The target is a DUF2703 domain-containing protein from the Terrabacteria group, possibly just one domain of it. Its site combines loops, a largely acidic stretch of helix and a strand with backbone available for hydrogen bonding.

Target sequence: MEITFLYFEDCPSHEEALDRLREVLQEEGIESSIEMIRVETVEQAQDHCFVGSPTILVDGQDIISPSAGTRYGLACRVYALEDGRISPLPSREMIRRALRSALDHAHE

Starting nanobody (VHH): QLQLVESGGGLVQAGGSLRLSCTASGSIYLVGWFRQGPGKEREFVAVINVRKDRTYYVDSVKGRFTISRDNAKNTLYLQMNSLKSEDTAVYYCAAADGSGDATYYWGKGTRVTVSS

A model of the two together, with the target as the first chain:
């Protein structure tokens, strides 16, 4: 399992998102390292298909698929929770679901 | 539940300035501005993390818009200079209070119209 954390330094929430990712990894008993990618330029954002900070990839897949037509760039991302609320952070359940899904594929 | 009250919208000529205000009813962690132009989706404009004193502006407003705070009044300001017609929108204050989910609470919006 490969975990990648992409961020833009000027966005205000990535440190808390990283803390949350680490907490969920511990709760799930997953001992994977996190590859940290600091996105600094529009070119880098395009190269990484970066829709905004923070972005979490599990085995190269965004834990929440961006909408079709979403632009790549140096932006601060928001996450829509299941109850319709908007958060600057991915929820614990979003992270947990993606990690468990990746574990299921690894055992197949 | 965090409540947000915006003010300061109005009609202004292109090249002009406005200052928006947003007063919060409680503690805030992130606070900023979104806007929704005619026939467009709500887009991010600017945000400050009050714990780390970090700011971000969308590229289209960099150098023209500035966030500032009055902590005694628990108020955020958006100074908008060199306004363009494409800045015409309803501007929404949004804030997260640092509770478990850190979700945004929204104001009702204040209208800004930039005439050519």
């Amino acid at each position: 399992m490969e975990i990648t954390f992409l961020y833009f330094e000027d966005c205000p929430s990535h440190e808390e998102a990283l803390d949350r990712l680490r907490e969920v990894l511990q709760e799930e008993g997953i001992e994977s390292s996190i590859e940290m990618i600091r996105v600094e330029t529009v070119e880098q954002a395009q190269d990484h298909c970066f829709v905004g900070s923070p972005t979490i990839l599990v085995d190269g897949q965004d834990i929440i698929s961006p909408s079709a037509g979403t632009r790549y760039g140096l932006a601060c991302r928001v996450y829509a929770l299941e109850d319709g609320r908007i958060s600057p952070l991915p929820s614990r359940e979003m992270i947990r679901r993606a990690l468990r899904s990746a574990l299921d594929h690894a055992h197949e | 539940q965090l409540q947000l009250v915006e003010s300061g919208g109005g009609l202004v000529q292109a090249g002009g300035s406005l200052r928006l205000s947003c007063t919060a009813s409680g503690s805030i962690y992130l606070v900023g501005w979104f806007r929704q132009g005619p026939g467009k989706e709500r887009e991010f404009v600017a945000v400050i993390n009050v714990r780390k004193d970090r700011t971000y502006y969308v590229d289209s407003v960099k150098g023209r818009f500035t966030i500032s705070r009055d902590n005694a009044k628990n108020t955020l300001y958006l100074q908008m200079n060199s306004l363009k017609s494409e800045d015409t929108a309803v501007y929404y204050c949004a804030a997260a209070d640092g509770s478990g989910d850190a979700t945004y609470y929204w104001g009702k919006g204040t209208r800004v119209t930039v005439s050519s």

Numbering is sequential along each chain, with no antibody scheme. All structures and binding outcomes here were computed, not measured in experiments. Each step mutated the incumbent, the best design so far.

## Step 1: K52R, A102Y

K52R with A102Y gave a predicted gain and became the incumbent. Arg52 kept lysine's salt bridge to target Glu15 and added packing against it. Tyr102 retained the backbone hydrogen bond to target Ser87, while its ring reached Glu16, Pro88 and Leu89. Either addition may have outweighed binder Tyr56 losing contact with target Cys11 and Leu74.

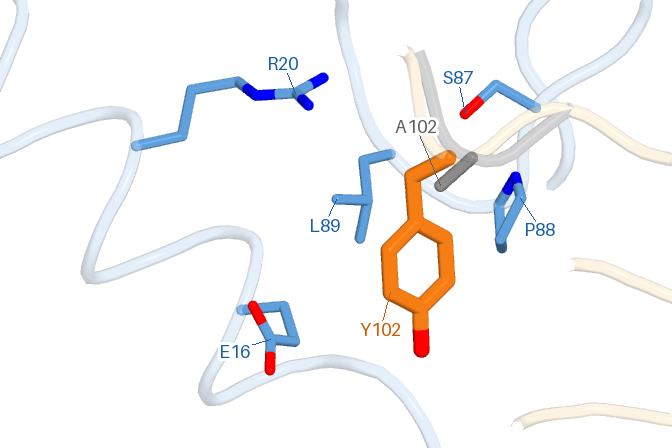
A102Y, with the old side chain gray, the new one orange, and target Glu16, Ser87, Pro88 and Leu89 blue. Dashes in these pictures mark polar contacts in a single prediction; the text counts only contacts that most of the models share.

## Step 2: R52N, R54Y

With R52N and R54Y, computed binding went down sharply. Both arginines had formed salt bridges with target Glu15, and Arg54 had also contacted target Asp10 and the Cys11 backbone. The variant could not be placed reliably, plausibly because it lacked both charges facing this acidic patch.

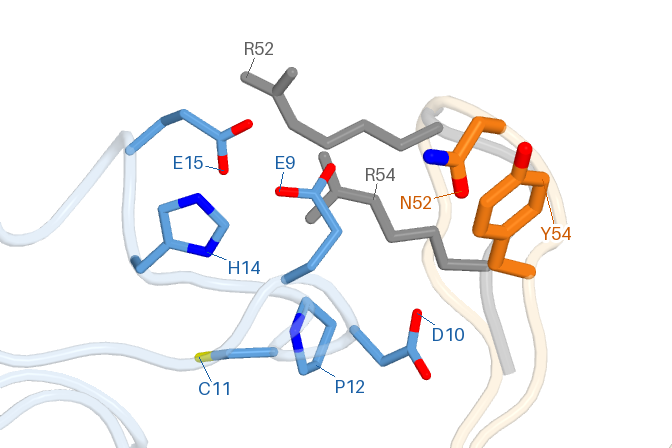
R52N and R54Y overlaid on the earlier pose, near target Asp10, Cys11 and Glu15.

## Step 3: R54K, Y104N

R54K and Y104N weakened the modelled interaction, leaving its geometry uncertain. Lysine kept the charge facing target Glu15, though with fewer hydrogen-bond donors. Asparagine removed a ring that had rested on target Ile86, Ser87 and Pro88. Either could have been responsible.

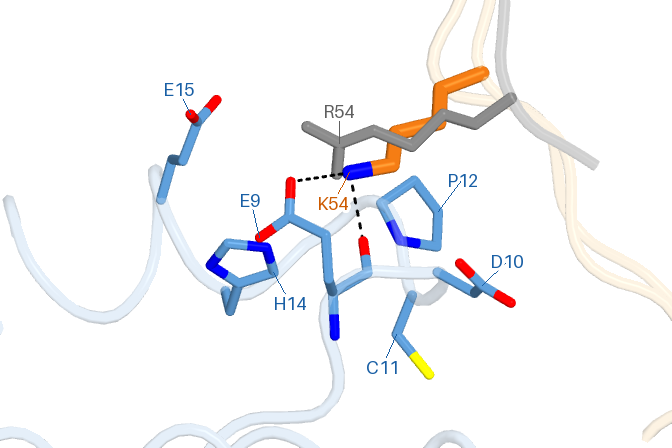
R54K beside target Asp10, Cys11 and Glu15.

## Step 4: R52Y, T103F

Pairing R52Y with T103F brought a large predicted loss. Tyrosine could not replace the salt bridge to target Glu15, and phenylalanine may have been too bulky where threonine had touched target Arg85. No dependable structure emerged to check either idea.

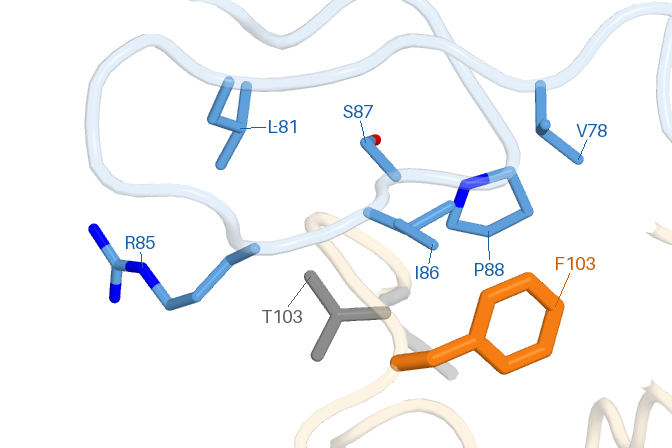
T103F near target Leu81, Arg85 and Ile86.

## Step 5: N49I, Y102F

After N49I and Y102F, the modelled interaction was much weaker, with no trustworthy placement. Binder Asn49 had hydrogen-bonded to the backbone of target Pro12, which an isoleucine side chain cannot do. Removing the Tyr102 hydroxyl near target Glu16 may also have mattered.

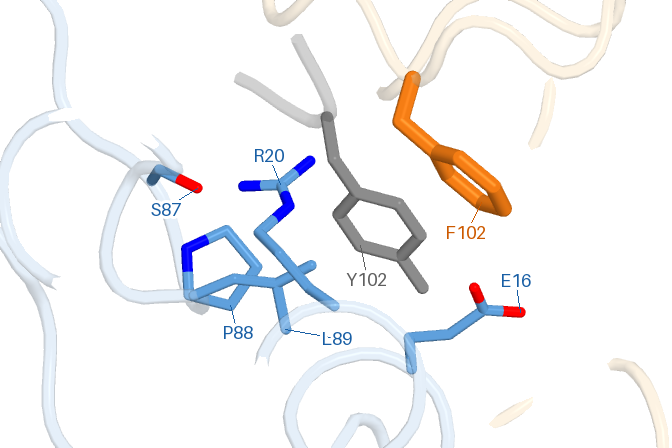
Y102F superimposed on the earlier pose, with target Glu16, Pro88 and Leu89.

## Step 6: N49Y, R52N

N49Y plus R52N sent computed binding far down. A large ring replaced the small amide against target Pro12, and the charge facing target Glu15 was removed. Crowding and lost attraction are possible causes, though the new contacts were unresolved.

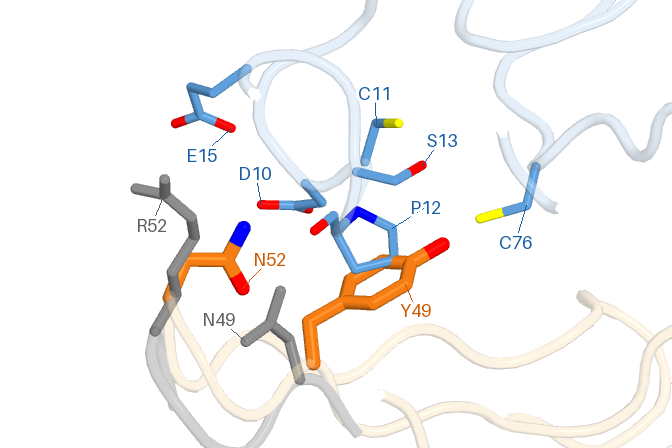
N49Y and R52N laid over the earlier pose, by target Pro12 and Glu15.

## Step 7: N49D, Y102A

Combining N49D and Y102A produced a steep predicted loss and no clear arrangement. Aspartate matches asparagine in size but cannot donate a side-chain hydrogen bond to target Pro12, and it brings negative charge toward an acidic surface. Alanine also gave up the ring added in step 1.

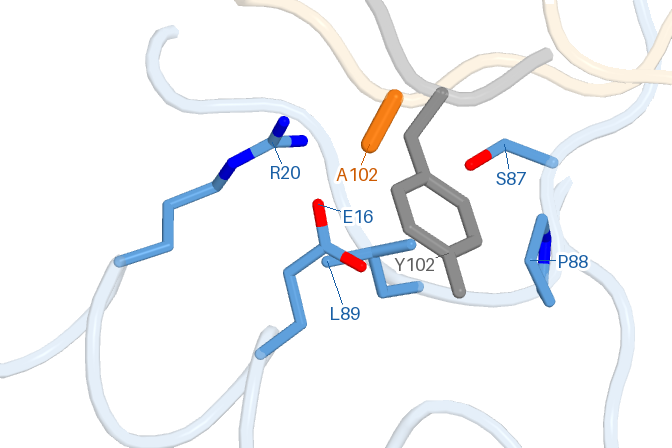
Y102A opposite target Glu16, Pro88 and Leu89.

## Step 8: R52S, Y56F

R52S and Y56F made the modelled interaction far weaker. Serine removed a salt-bridge partner for target Glu15, while phenylalanine dropped the hydroxyl from a ring that had lain against target Phe8 and Cys76. Placement was uncertain, but the result echoed earlier losses of charge at binder position 52.

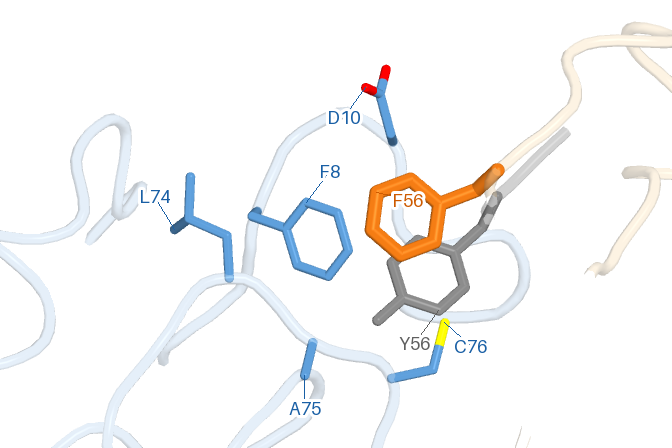
Y56F overlaid on the earlier pose, beside target Phe8 and Cys76.

## Step 9: R54L, Y104W

For R54L with Y104W, the predicted loss was large and the complex poorly defined. Leucine could not reproduce arginine's polar contacts with target Cys11 and Glu15, and tryptophan may have fitted badly against target Ile86 and Pro88.

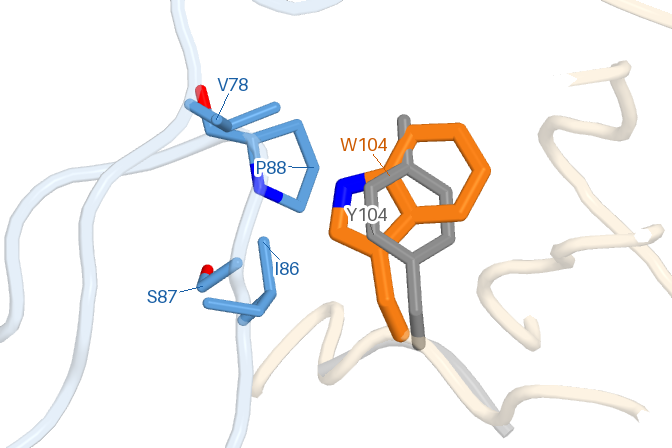
Y104W near target Ile86, Ser87 and Pro88.

## Step 10: V31M, Y104F

With V31M and Y104F, computed binding went up, and both were carried forward. Phe104 preserved the backbone hydrogen bond to target Ile86 and the packing along Ile86, Ser87 and Pro88, so the hydroxyl appeared dispensable. Binder residue 31 made no consistent target contact in either form. Elsewhere, binder Tyr56 gained a hydrogen bond to the target Cys76 backbone, and binder Tyr102 left Pro88. These contacts did not reveal which mutation helped.

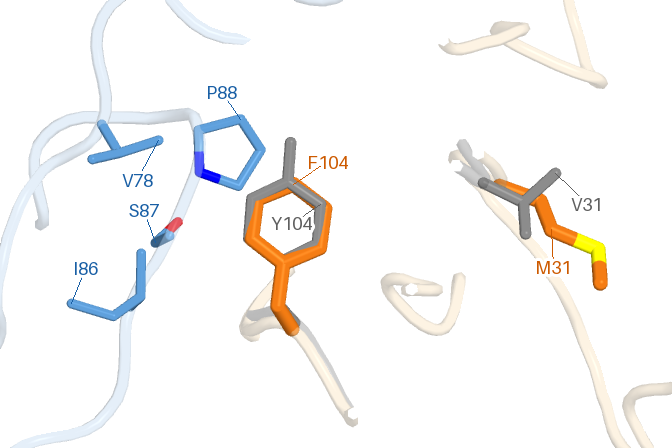
V31M and Y104F, with target Val78, Ile86 and Pro88.

## Step 11: R52K, F104H

R52K together with F104H greatly weakened the modelled interaction, and no reliable pose remained. Arg52 had by now paired with target Glu15 and Glu16. Since lysine kept that charge and had been accommodated at the start, the likelier cause was polar histidine facing hydrophobic target Ile86 and Pro88.

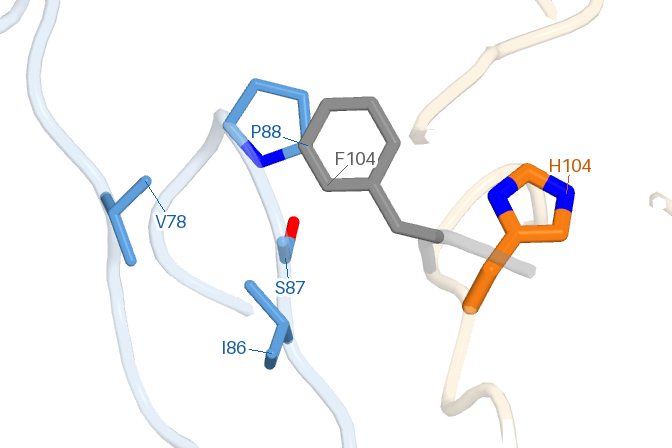
F104H facing target Ile86, Ser87 and Pro88.

## Step 12: T55I, T103V

T55I and T103V yielded a predicted gain and a new incumbent. Val103 still lay against target Arg85, without threonine's hydrogen bond, while binder residue 55 only grazed target Asp10 before and after. Both replacements were more hydrophobic, but the contacts offered no clear explanation.

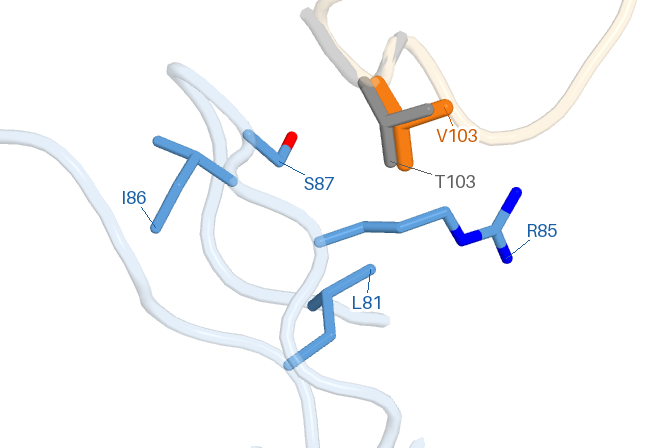
T103V alongside target Leu81, Arg85 and Ile86.

## Step 13: A96V, G100P

Under A96V and G100P, the modelled interaction grew stronger, so both stayed. Val96 brushed target Pro88, and the backbone of Pro100 hydrogen-bonded to target Arg20, which glycine had hardly reached. Proline may have stiffened the loop, though its effect was not isolated. Binder Phe44, Arg54 and Tyr102 gained contacts with target Arg77, Pro12 and Ser13, respectively, while binder Tyr29 and Tyr56 lost theirs with Glu16 and Pro12.

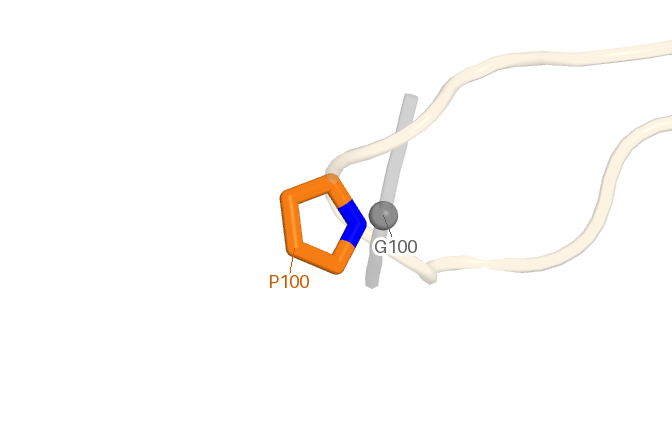
G100P, with no target residue near enough to draw.

## Step 14: I55V, F104L

I55V with F104L lowered computed binding. Val55 lost a marginal contact with target Asp10. Leu104 held onto target Ile86 but no longer covered Ser87 or Pro88, suggesting that a flat ring suited this surface better. The pose shifted, with binder Phe34 and Phe44 losing packing across target Cys76 to Val78 as binder Tyr29 picked up Glu16 and Leu89.

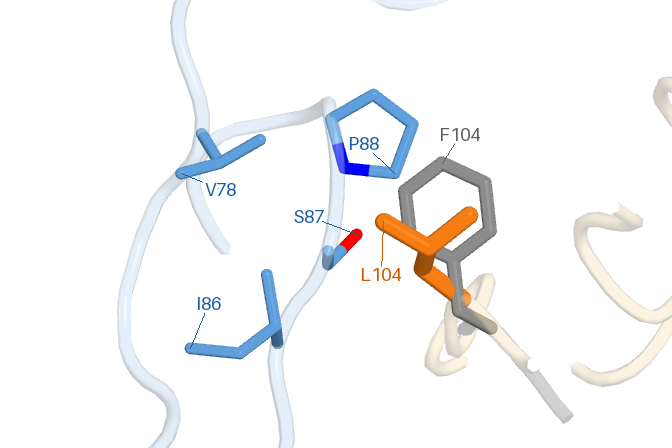
F104L next to target Ile86, Ser87 and Pro88.

## Step 15: Y56V, D101E

Y56V and D101E led to a predicted loss. Glu101 maintained the salt bridge to target Arg85, making the smaller Val56 the likelier cause. It touched target Asp10, Cys11 and Pro12, whereas tyrosine had spanned Phe8, Cys11, Ala75 and Cys76. Binder Leu30 and Phe44 also lost packing.

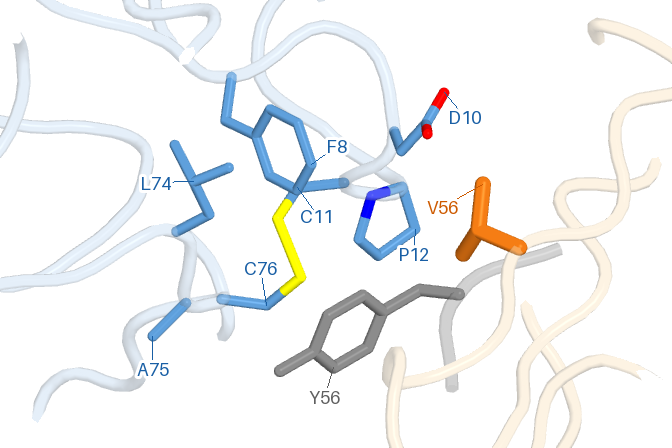
Y56V among target Phe8, Cys11, Ala75 and Cys76.

## Step 16: R52K, D101L

R52K and D101L left computed binding essentially unchanged, and the incumbent stood. Lys52 kept the salt bridges to target Glu15 and Glu16, while Leu101 traded its predecessor's bridge to target Arg85 for packing. That bridge seemed replaceable, although new contacts from binder Tyr29 and Arg54 to target Glu16 and Glu9 may have compensated.

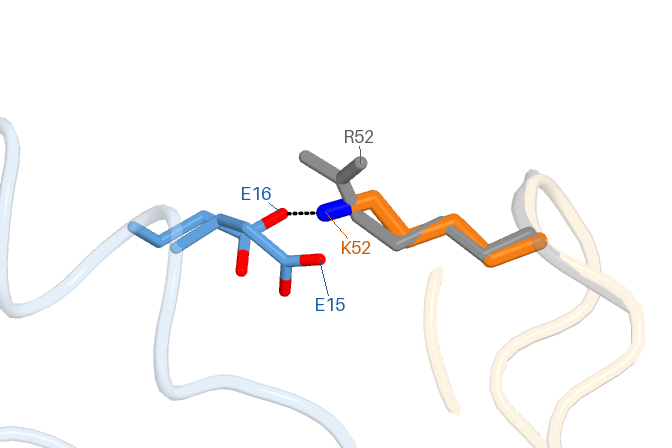
R52K beside target Glu15 and Glu16.

## What the predictions favored

The best design came from step 13, with far stronger predicted binding than the start and a confidently modelled interface. It carried V31M, K52R, T55I, A96V, G100P, A102Y, T103V and Y104F.

Final sequence: QLQLVESGGGLVQAGGSLRLSCTASGSIYLMGWFRQGPGKEREFVAVINVRRDRIYYVDSVKGRFTISRDNAKNTLYLQMNSLKSEDTAVYYCAAVDGSPDYVFYWGKGTRVTVSS

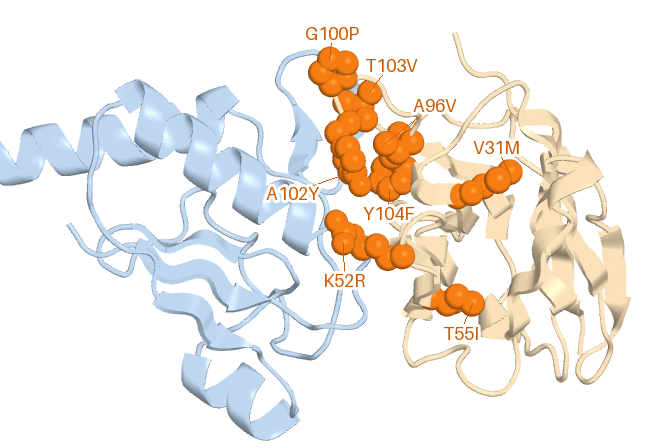
The final complex, with the target pale blue, the binder pale orange and mutated side chains as orange spheres.

Because mutations came in pairs, individual preferences remain inferences. Toward the target's acidic patch around Glu15, the predictions favored positive side chains at binder positions 52 (arginine or lysine) and 54 (arginine). Against the target's loops, they favored binder Asn49 for its hydrogen bond and Tyr56 for its broad packing.

Along the target strand, they favored binder Phe104 over Ile86 and Pro88, supported by an aromatic Tyr102, a compact Val103 and a rigid Pro100, with more latitude at 101. They argued against pairs that neutralized 52 or 54, replaced Asn49 or Tyr56, or put a small polar residue, histidine, leucine or tryptophan at 104.